Biochemist: The site mixes greasy and polar chemistry: a helical face with tryptophan and leucine beside hydrogen-bonding groups and acidic side chains. How does a minibinder cover the first kind while satisfying the second?

The target is the UPF0147 protein MMINT_16370: MADNSNLKQIIDVLDQLADDTSVPRNIRRGANDAKDKLLKQDEALDVKAASAIFILDELANDPNIPLHGRTLIWNIISQLEMVK

The starting binder is: PPLPGETGEERERREAQRAADIRYFASVVIGEAVAYGPEIAGQLKSMIRKAMKHFPIEPKELFPFFLEELQKVEPADRERALPIFEAIFAELQ

Structural biologist: Its first two helices lie against that face. All the structures and outcomes here come from computation, with nothing measured at the bench. Each mutant is built from and compared with the working design, the best so far. Swaps are always in the binder, and the residues they touch are the target's.

Biochemist: Take Q43I with K50V. Q43 meets target S78, Q79 and M82, while K50 lies against W74 and I77 and forms a salt bridge with E81. What would you anticipate?

Structural biologist: A large predicted decline, with no reliable binding pose. Valine cannot pair with E81, which may matter, though the glutamine goes too.

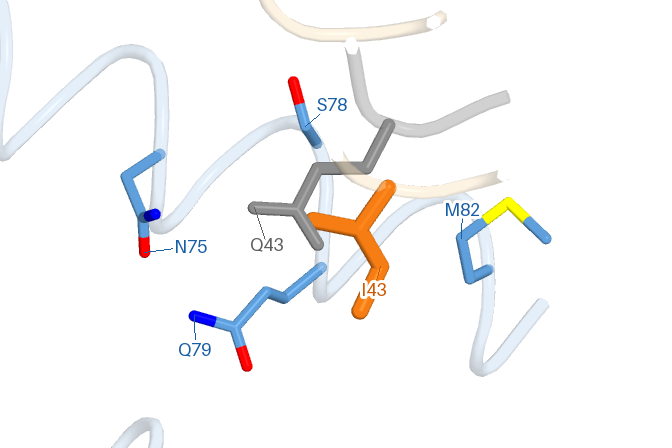
Q43I beside target N75, S78, Q79 and M82, with the old side chain gray, the new one orange and target residues blue. Here and below, any dashes link polar atoms that lie close in one sampled model; the description keeps to bonds found in a majority of the models.

Biochemist: Does the mutant with V28I, K50E, A51K and H54M gain or lose affinity? V28 touches target T71, A51 touches W74, H54 meets R70 and W74, and K50 pairs with E81.

Structural biologist: It loses a great deal of predicted affinity, and its placement is uncertain. Glutamate probably repels E81, and lysine may crowd W74.

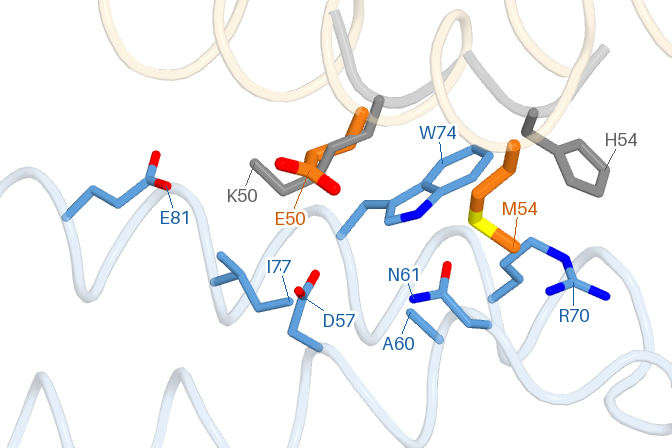
H54M and K50E, overlaid on the earlier pose, with target D57, A60, N61, R70, W74, I77 and E81.

Biochemist: Is binding preserved with S46A and K50R? S46 hydrogen-bonds to target S78 and to E81, the lysine's partner.

Structural biologist: No, predicted binding is reduced, and no dependable contacts emerge. Arginine keeps the charge, whereas alanine removes a hydroxyl, but I can't separate their effects.

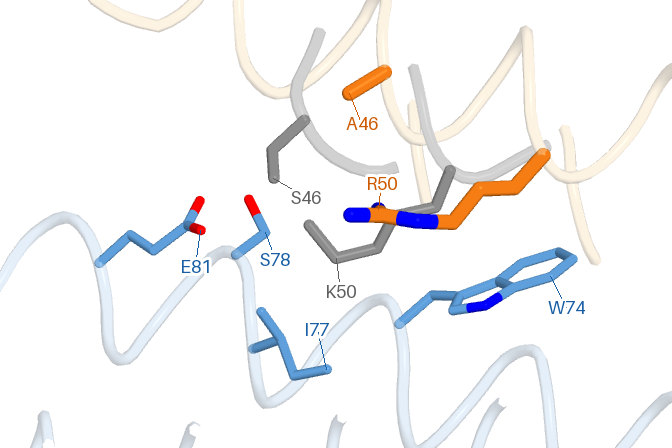
K50R and S46A beside target W74, I77, S78 and E81.

Biochemist: What would you expect from F25L, Y36F, K50R and A51H? F25, K50 and A51 all touch target W74, and Y36 grazes Q9.

Structural biologist: A decline in computed binding, without a settled pose. Reshaping three neighbours of the tryptophan at once may spoil the fit around its ring.

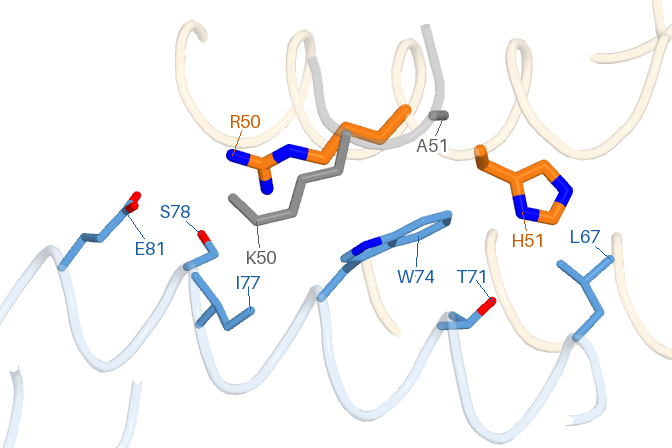
K50R and A51H with target L67, T71, W74, I77, S78 and E81.

Biochemist: Is affinity gained or lost with Y24D, Y36W, E39R and S46M? Y24 rests on target L67, Y36 brushes Q9, and S46 bonds to S78 and E81. Binder E39, in a loop, has no steady partner.

Structural biologist: Much is lost in the prediction, and the binding arrangement is unclear. Aspartate is probably poor cover for leucine, and methionine cannot replace serine's hydrogen bonds.

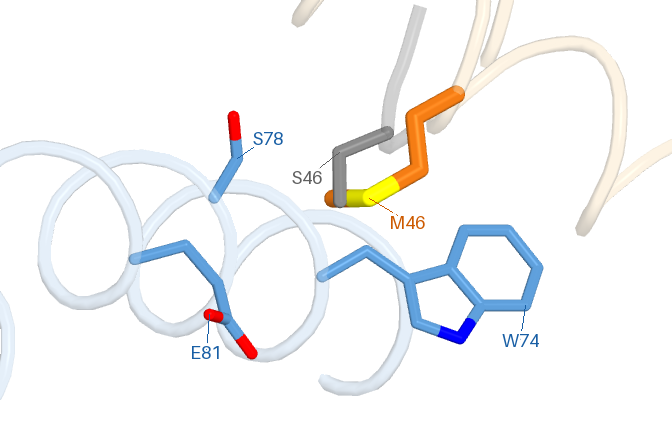
S46M beside target W74, S78 and E81.

Biochemist: Is binding maintained with Y24I, F25Y, M47I and K50E? Y24 covers target L67, F25 covers W74, and K50 pairs with E81. M47 touches N75 and has a backbone hydrogen bond with S78.

Structural biologist: Modelled binding is greatly reduced, with no trustworthy pose. An acid again replaces the partner of E81, a plausible culprit among the four.

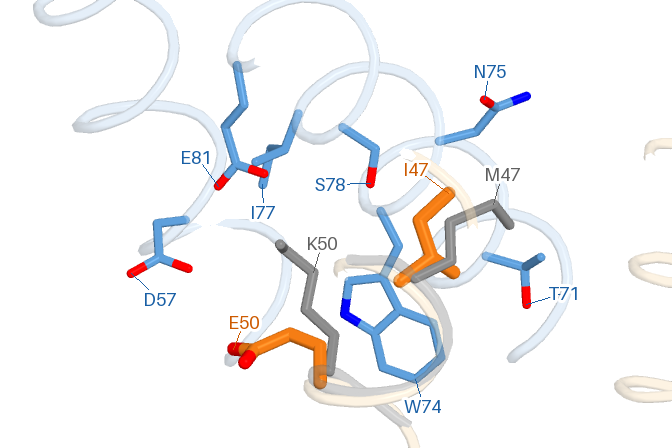
M47I and K50E, overlaid on the earlier pose, with target D57, T71, W74, N75, I77, S78 and E81.

Biochemist: What do you anticipate for Y24W, E32D, G42A and Q43D? Y24 meets target L67, E32 and G42 only skim N75 and M82 respectively, and Q43 spans S78, Q79 and M82.

Structural biologist: A steep predicted decline. The new contacts are unresolved, but tryptophan may be too bulky, or aspartate too short to cover glutamine's patch.

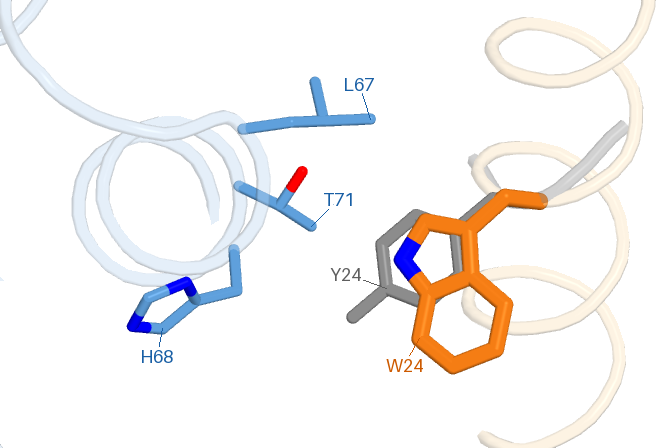
Y24W, overlaid on the earlier pose, with target L67, H68 and T71.

Biochemist: Does G42E with K50R gain or lose? G42 lies at the edge of target M82, and K50 contacts W74, I77 and E81.

Structural biologist: It loses predicted affinity and cannot be placed reliably. Glutamate adds bulk and charge where there was no side chain, which could hurt, although neither swap is isolated.

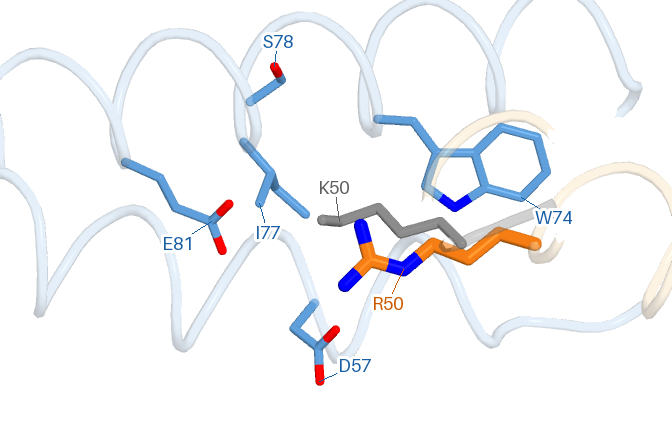
K50R beside target D57, W74, I77, S78 and E81.

Biochemist: Is binding retained with D21V and H54L? D21 sits against target L67, and H54 against R70 and W74.

Structural biologist: No, computed binding falls sharply, leaving no clear pose. Simply making these positions greasier seems insufficient, and side-chain shape may matter.

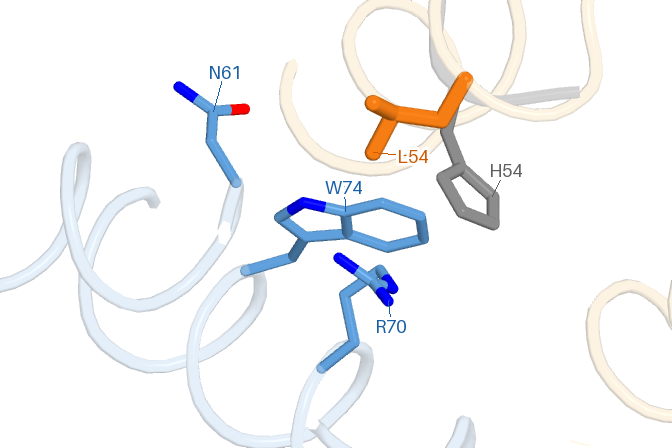
H54L, overlaid on the earlier pose, with target N61, R70 and W74.

Biochemist: What would F25I, E32L, E39T and A51L do? F25 and A51 contact target W74, E32 grazes N75, and E39 has no lasting contact.

Structural biologist: Expect a large decline, with the geometry in doubt. Trading a flat ring and a small methyl for branched side chains may disrupt packing around W74.

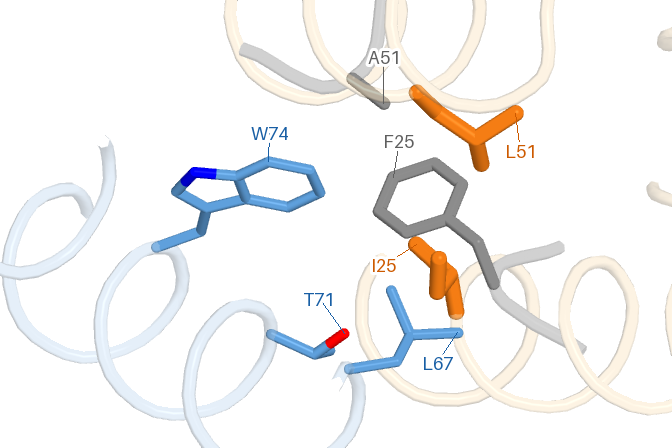
F25I and A51L with target L67, T71 and W74.

Biochemist: Does affinity rise or fall with Y24H and K50P? Y24 touches target L67, and K50 reaches W74, I77 and E81.

Structural biologist: Predicted affinity falls a long way, and no pose is convincing. Proline removes the charge and probably distorts the binder's second helix.

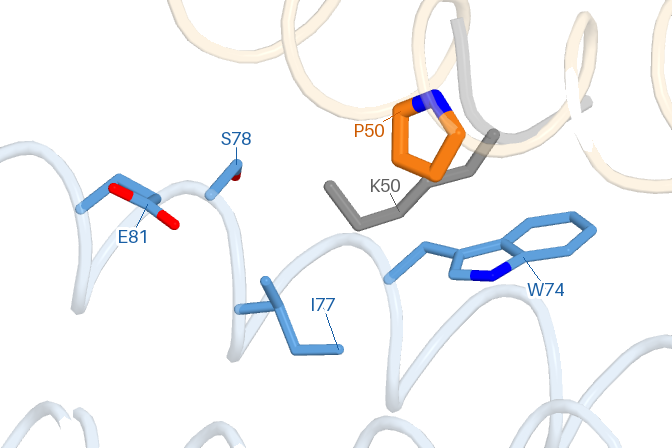
K50P beside target W74, I77, S78 and E81.

Biochemist: Is binding preserved with D21M, A51L and H54E? D21 meets target L67, A51 meets W74, and H54 meets both W74 and R70.

Structural biologist: No, it is predicted to be far weaker. Without a firm pose I can only infer, but this is another enlargement of A51 that could crowd W74.

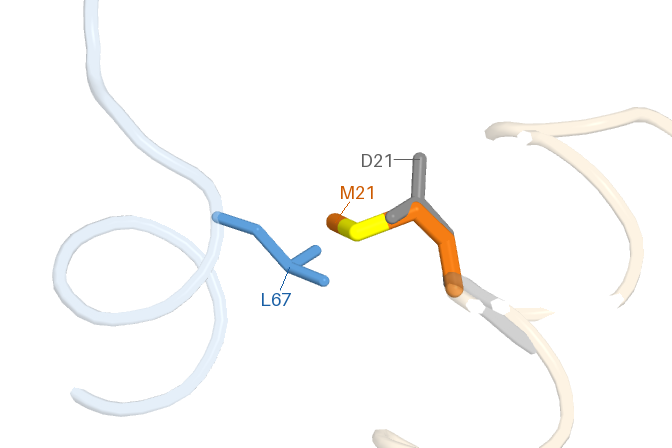
D21M, overlaid on the earlier pose, with target L67.

Biochemist: Your expectation for D21N, Q43A, M47I and K50R? D21 touches target L67, Q43 covers S78, Q79 and M82, M47 meets N75 and S78, and K50 pairs with E81.

Structural biologist: A large computed decline, with uncertain contacts. Alanine offers less surface than glutamine, and isoleucine may fit badly where flexible methionine sat.

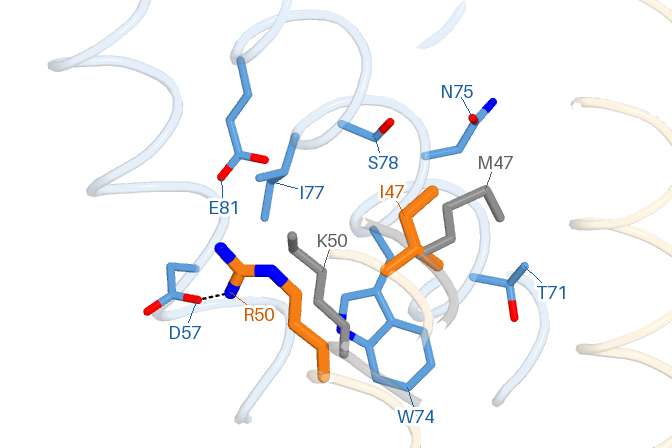
K50R and M47I with target D57, T71, W74, N75, I77, S78 and E81.

Biochemist: Does the mutant with K50R, H54F and K72R gain or lose affinity? K50 contacts target W74, I77 and E81, and H54 contacts R70 and W74. K72, in the binder's third helix, has no steady partner.

Structural biologist: It gains a great deal of predicted affinity and becomes the working design. R50 forms salt bridges with both D57 and E81 while still lying against W74 and I77. F54 keeps the histidine's partners, R72 makes no steady contact, and M47 loses its backbone hydrogen bond with S78.

Arginine's longer reach and broad charged tip plausibly suit the two acids. Yet K50R also appears in four mutants predicted to bind more weakly, so its companions evidently matter, and it can't take sole credit.

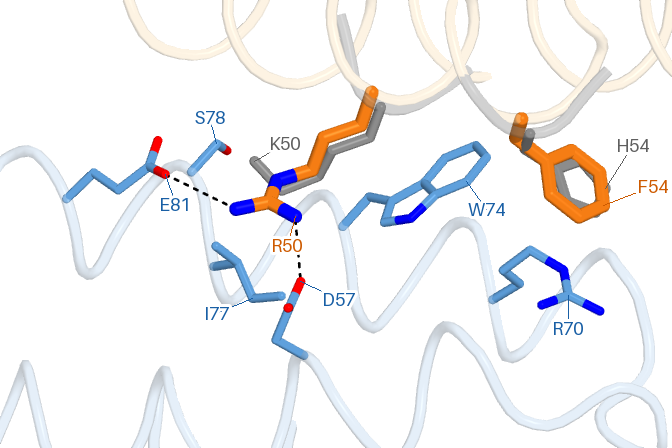
K50R and H54F with target D57, R70, W74, I77, S78 and E81.

Biochemist: From there, does binding hold with D21E, F25R, Y36K and R50F? D21 touches target L67, F25 touches W74, R50 bridges D57 and E81, and Y36 now has no steady contact.

Structural biologist: No, modelled binding drops steeply and the pose becomes unreliable. Phenylalanine cannot make either salt bridge, and losing the F25 ring may add to the cost.

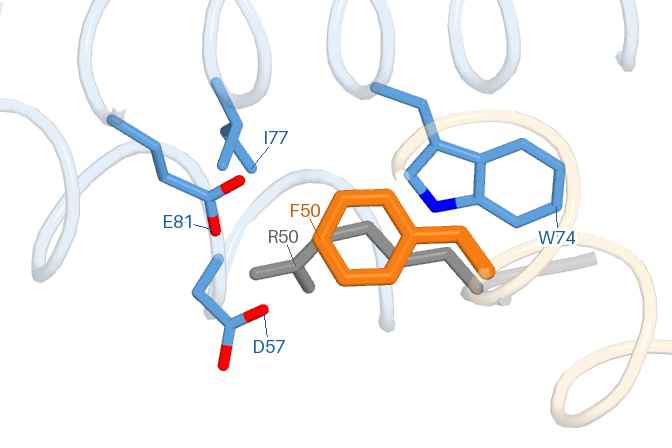
R50F, overlaid on the earlier pose, with target D57, W74, I77 and E81.

Biochemist: What would you anticipate from A41K and F54H? A41 has no regular target contact, and F54 rests on R70 and W74.

Structural biologist: A predicted improvement, so both swaps carry forward. H54 keeps those partners, K41 has none, and M47 now also touches W74. The contacts don't clearly explain the gain, but phenylalanine at binder position 54 appears unnecessary.

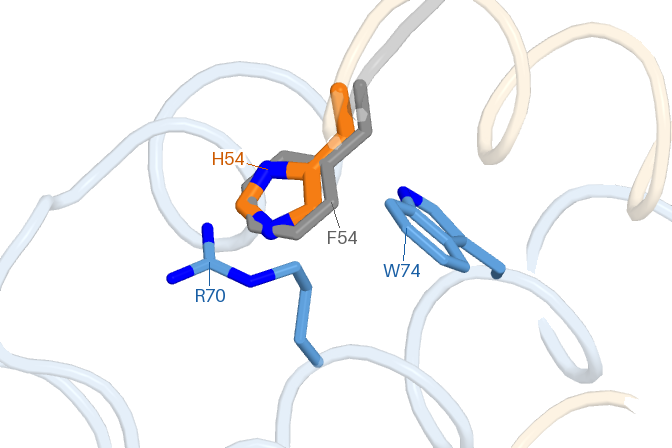
F54H beside target R70 and W74.

Biochemist: Does E32F with M47H gain or lose affinity? E32 brushes target N75, and M47 lies against W74 and N75.

Structural biologist: It loses much predicted affinity and has no dependable pose, so the working design stays as it is. Two rigid rings may fit the surface around N75 less well than the flexible side chains they replace.

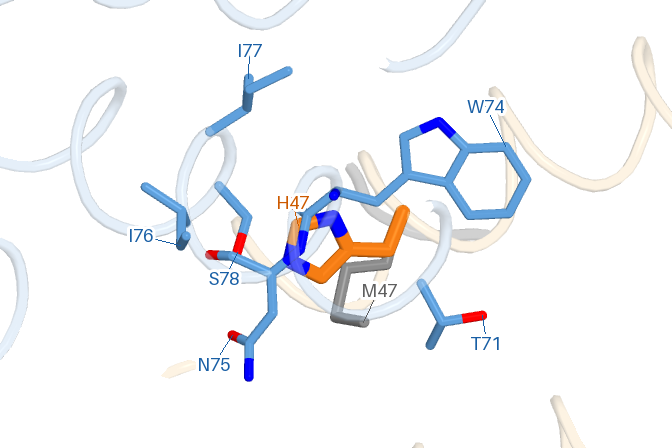
M47H, overlaid on the earlier pose, with target T71, W74, N75, I76, I77 and S78.

Biochemist: Is binding preserved with P1S, R13E, V28Y and I30V? Only V28 steadily touches the target, at T71.

Structural biologist: Predicted binding is preserved and improved, and this becomes the working design. Y28 lies across T71, L72 and N75 and hydrogen-bonds to N75, while the other three still lack steady contacts. A ring bearing a hydroxyl probably suits this partly greasy, partly polar patch, though the other swaps could contribute indirectly.

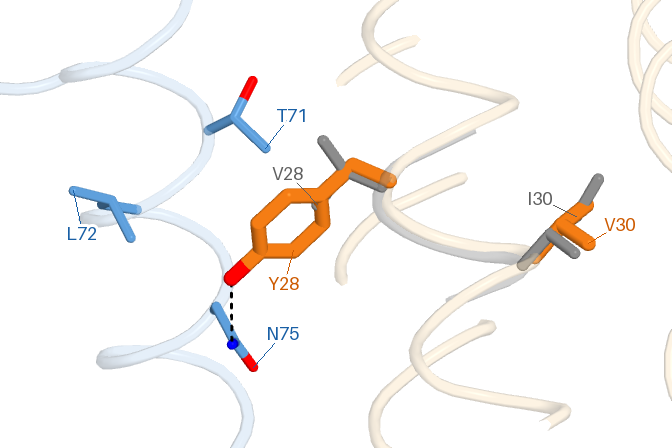
V28Y and I30V with target T71, L72 and N75.

Biochemist: Which design is best overall?

Structural biologist: That one, with far better predicted binding than the start. It carries P1S, R13E, V28Y, I30V, A41K, K50R and K72R. Of those, only Y28 and R50 steadily touch the target.

Its sequence is: SPLPGETGEEREEREAQRAADIRYFASYVVGEAVAYGPEIKGQLKSMIRRAMKHFPIEPKELFPFFLEELQRVEPADRERALPIFEAIFAELQ

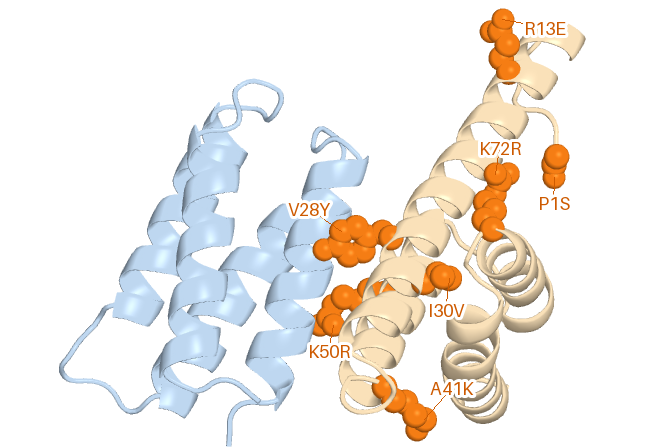
The final complex, with the target pale blue, the binder pale orange and side chains that differ from the start as orange spheres.

Biochemist: So what does this target want from a binder?

Structural biologist: The predictions favor surrounding target W74 with the binder's aromatic F25, flexible M47, small A51, the stem of R50 and a flat ring at 54. They favor a positive charge at binder position 50, where arginine reaches target D57 and E81. Binder Y28 and E32 supply hydrogen bonds to target N75, and binder S46 to target E81. At the edges, binder D21 and Y24 cover target L67, and binder Q43 covers target S78, Q79 and M82.

They disfavor acidic or uncharged replacements at binder position 50, bulk at 51, and replacing F25, Q43, S46 or M47. Every mutant combines swaps, so each of these preferences is an inference.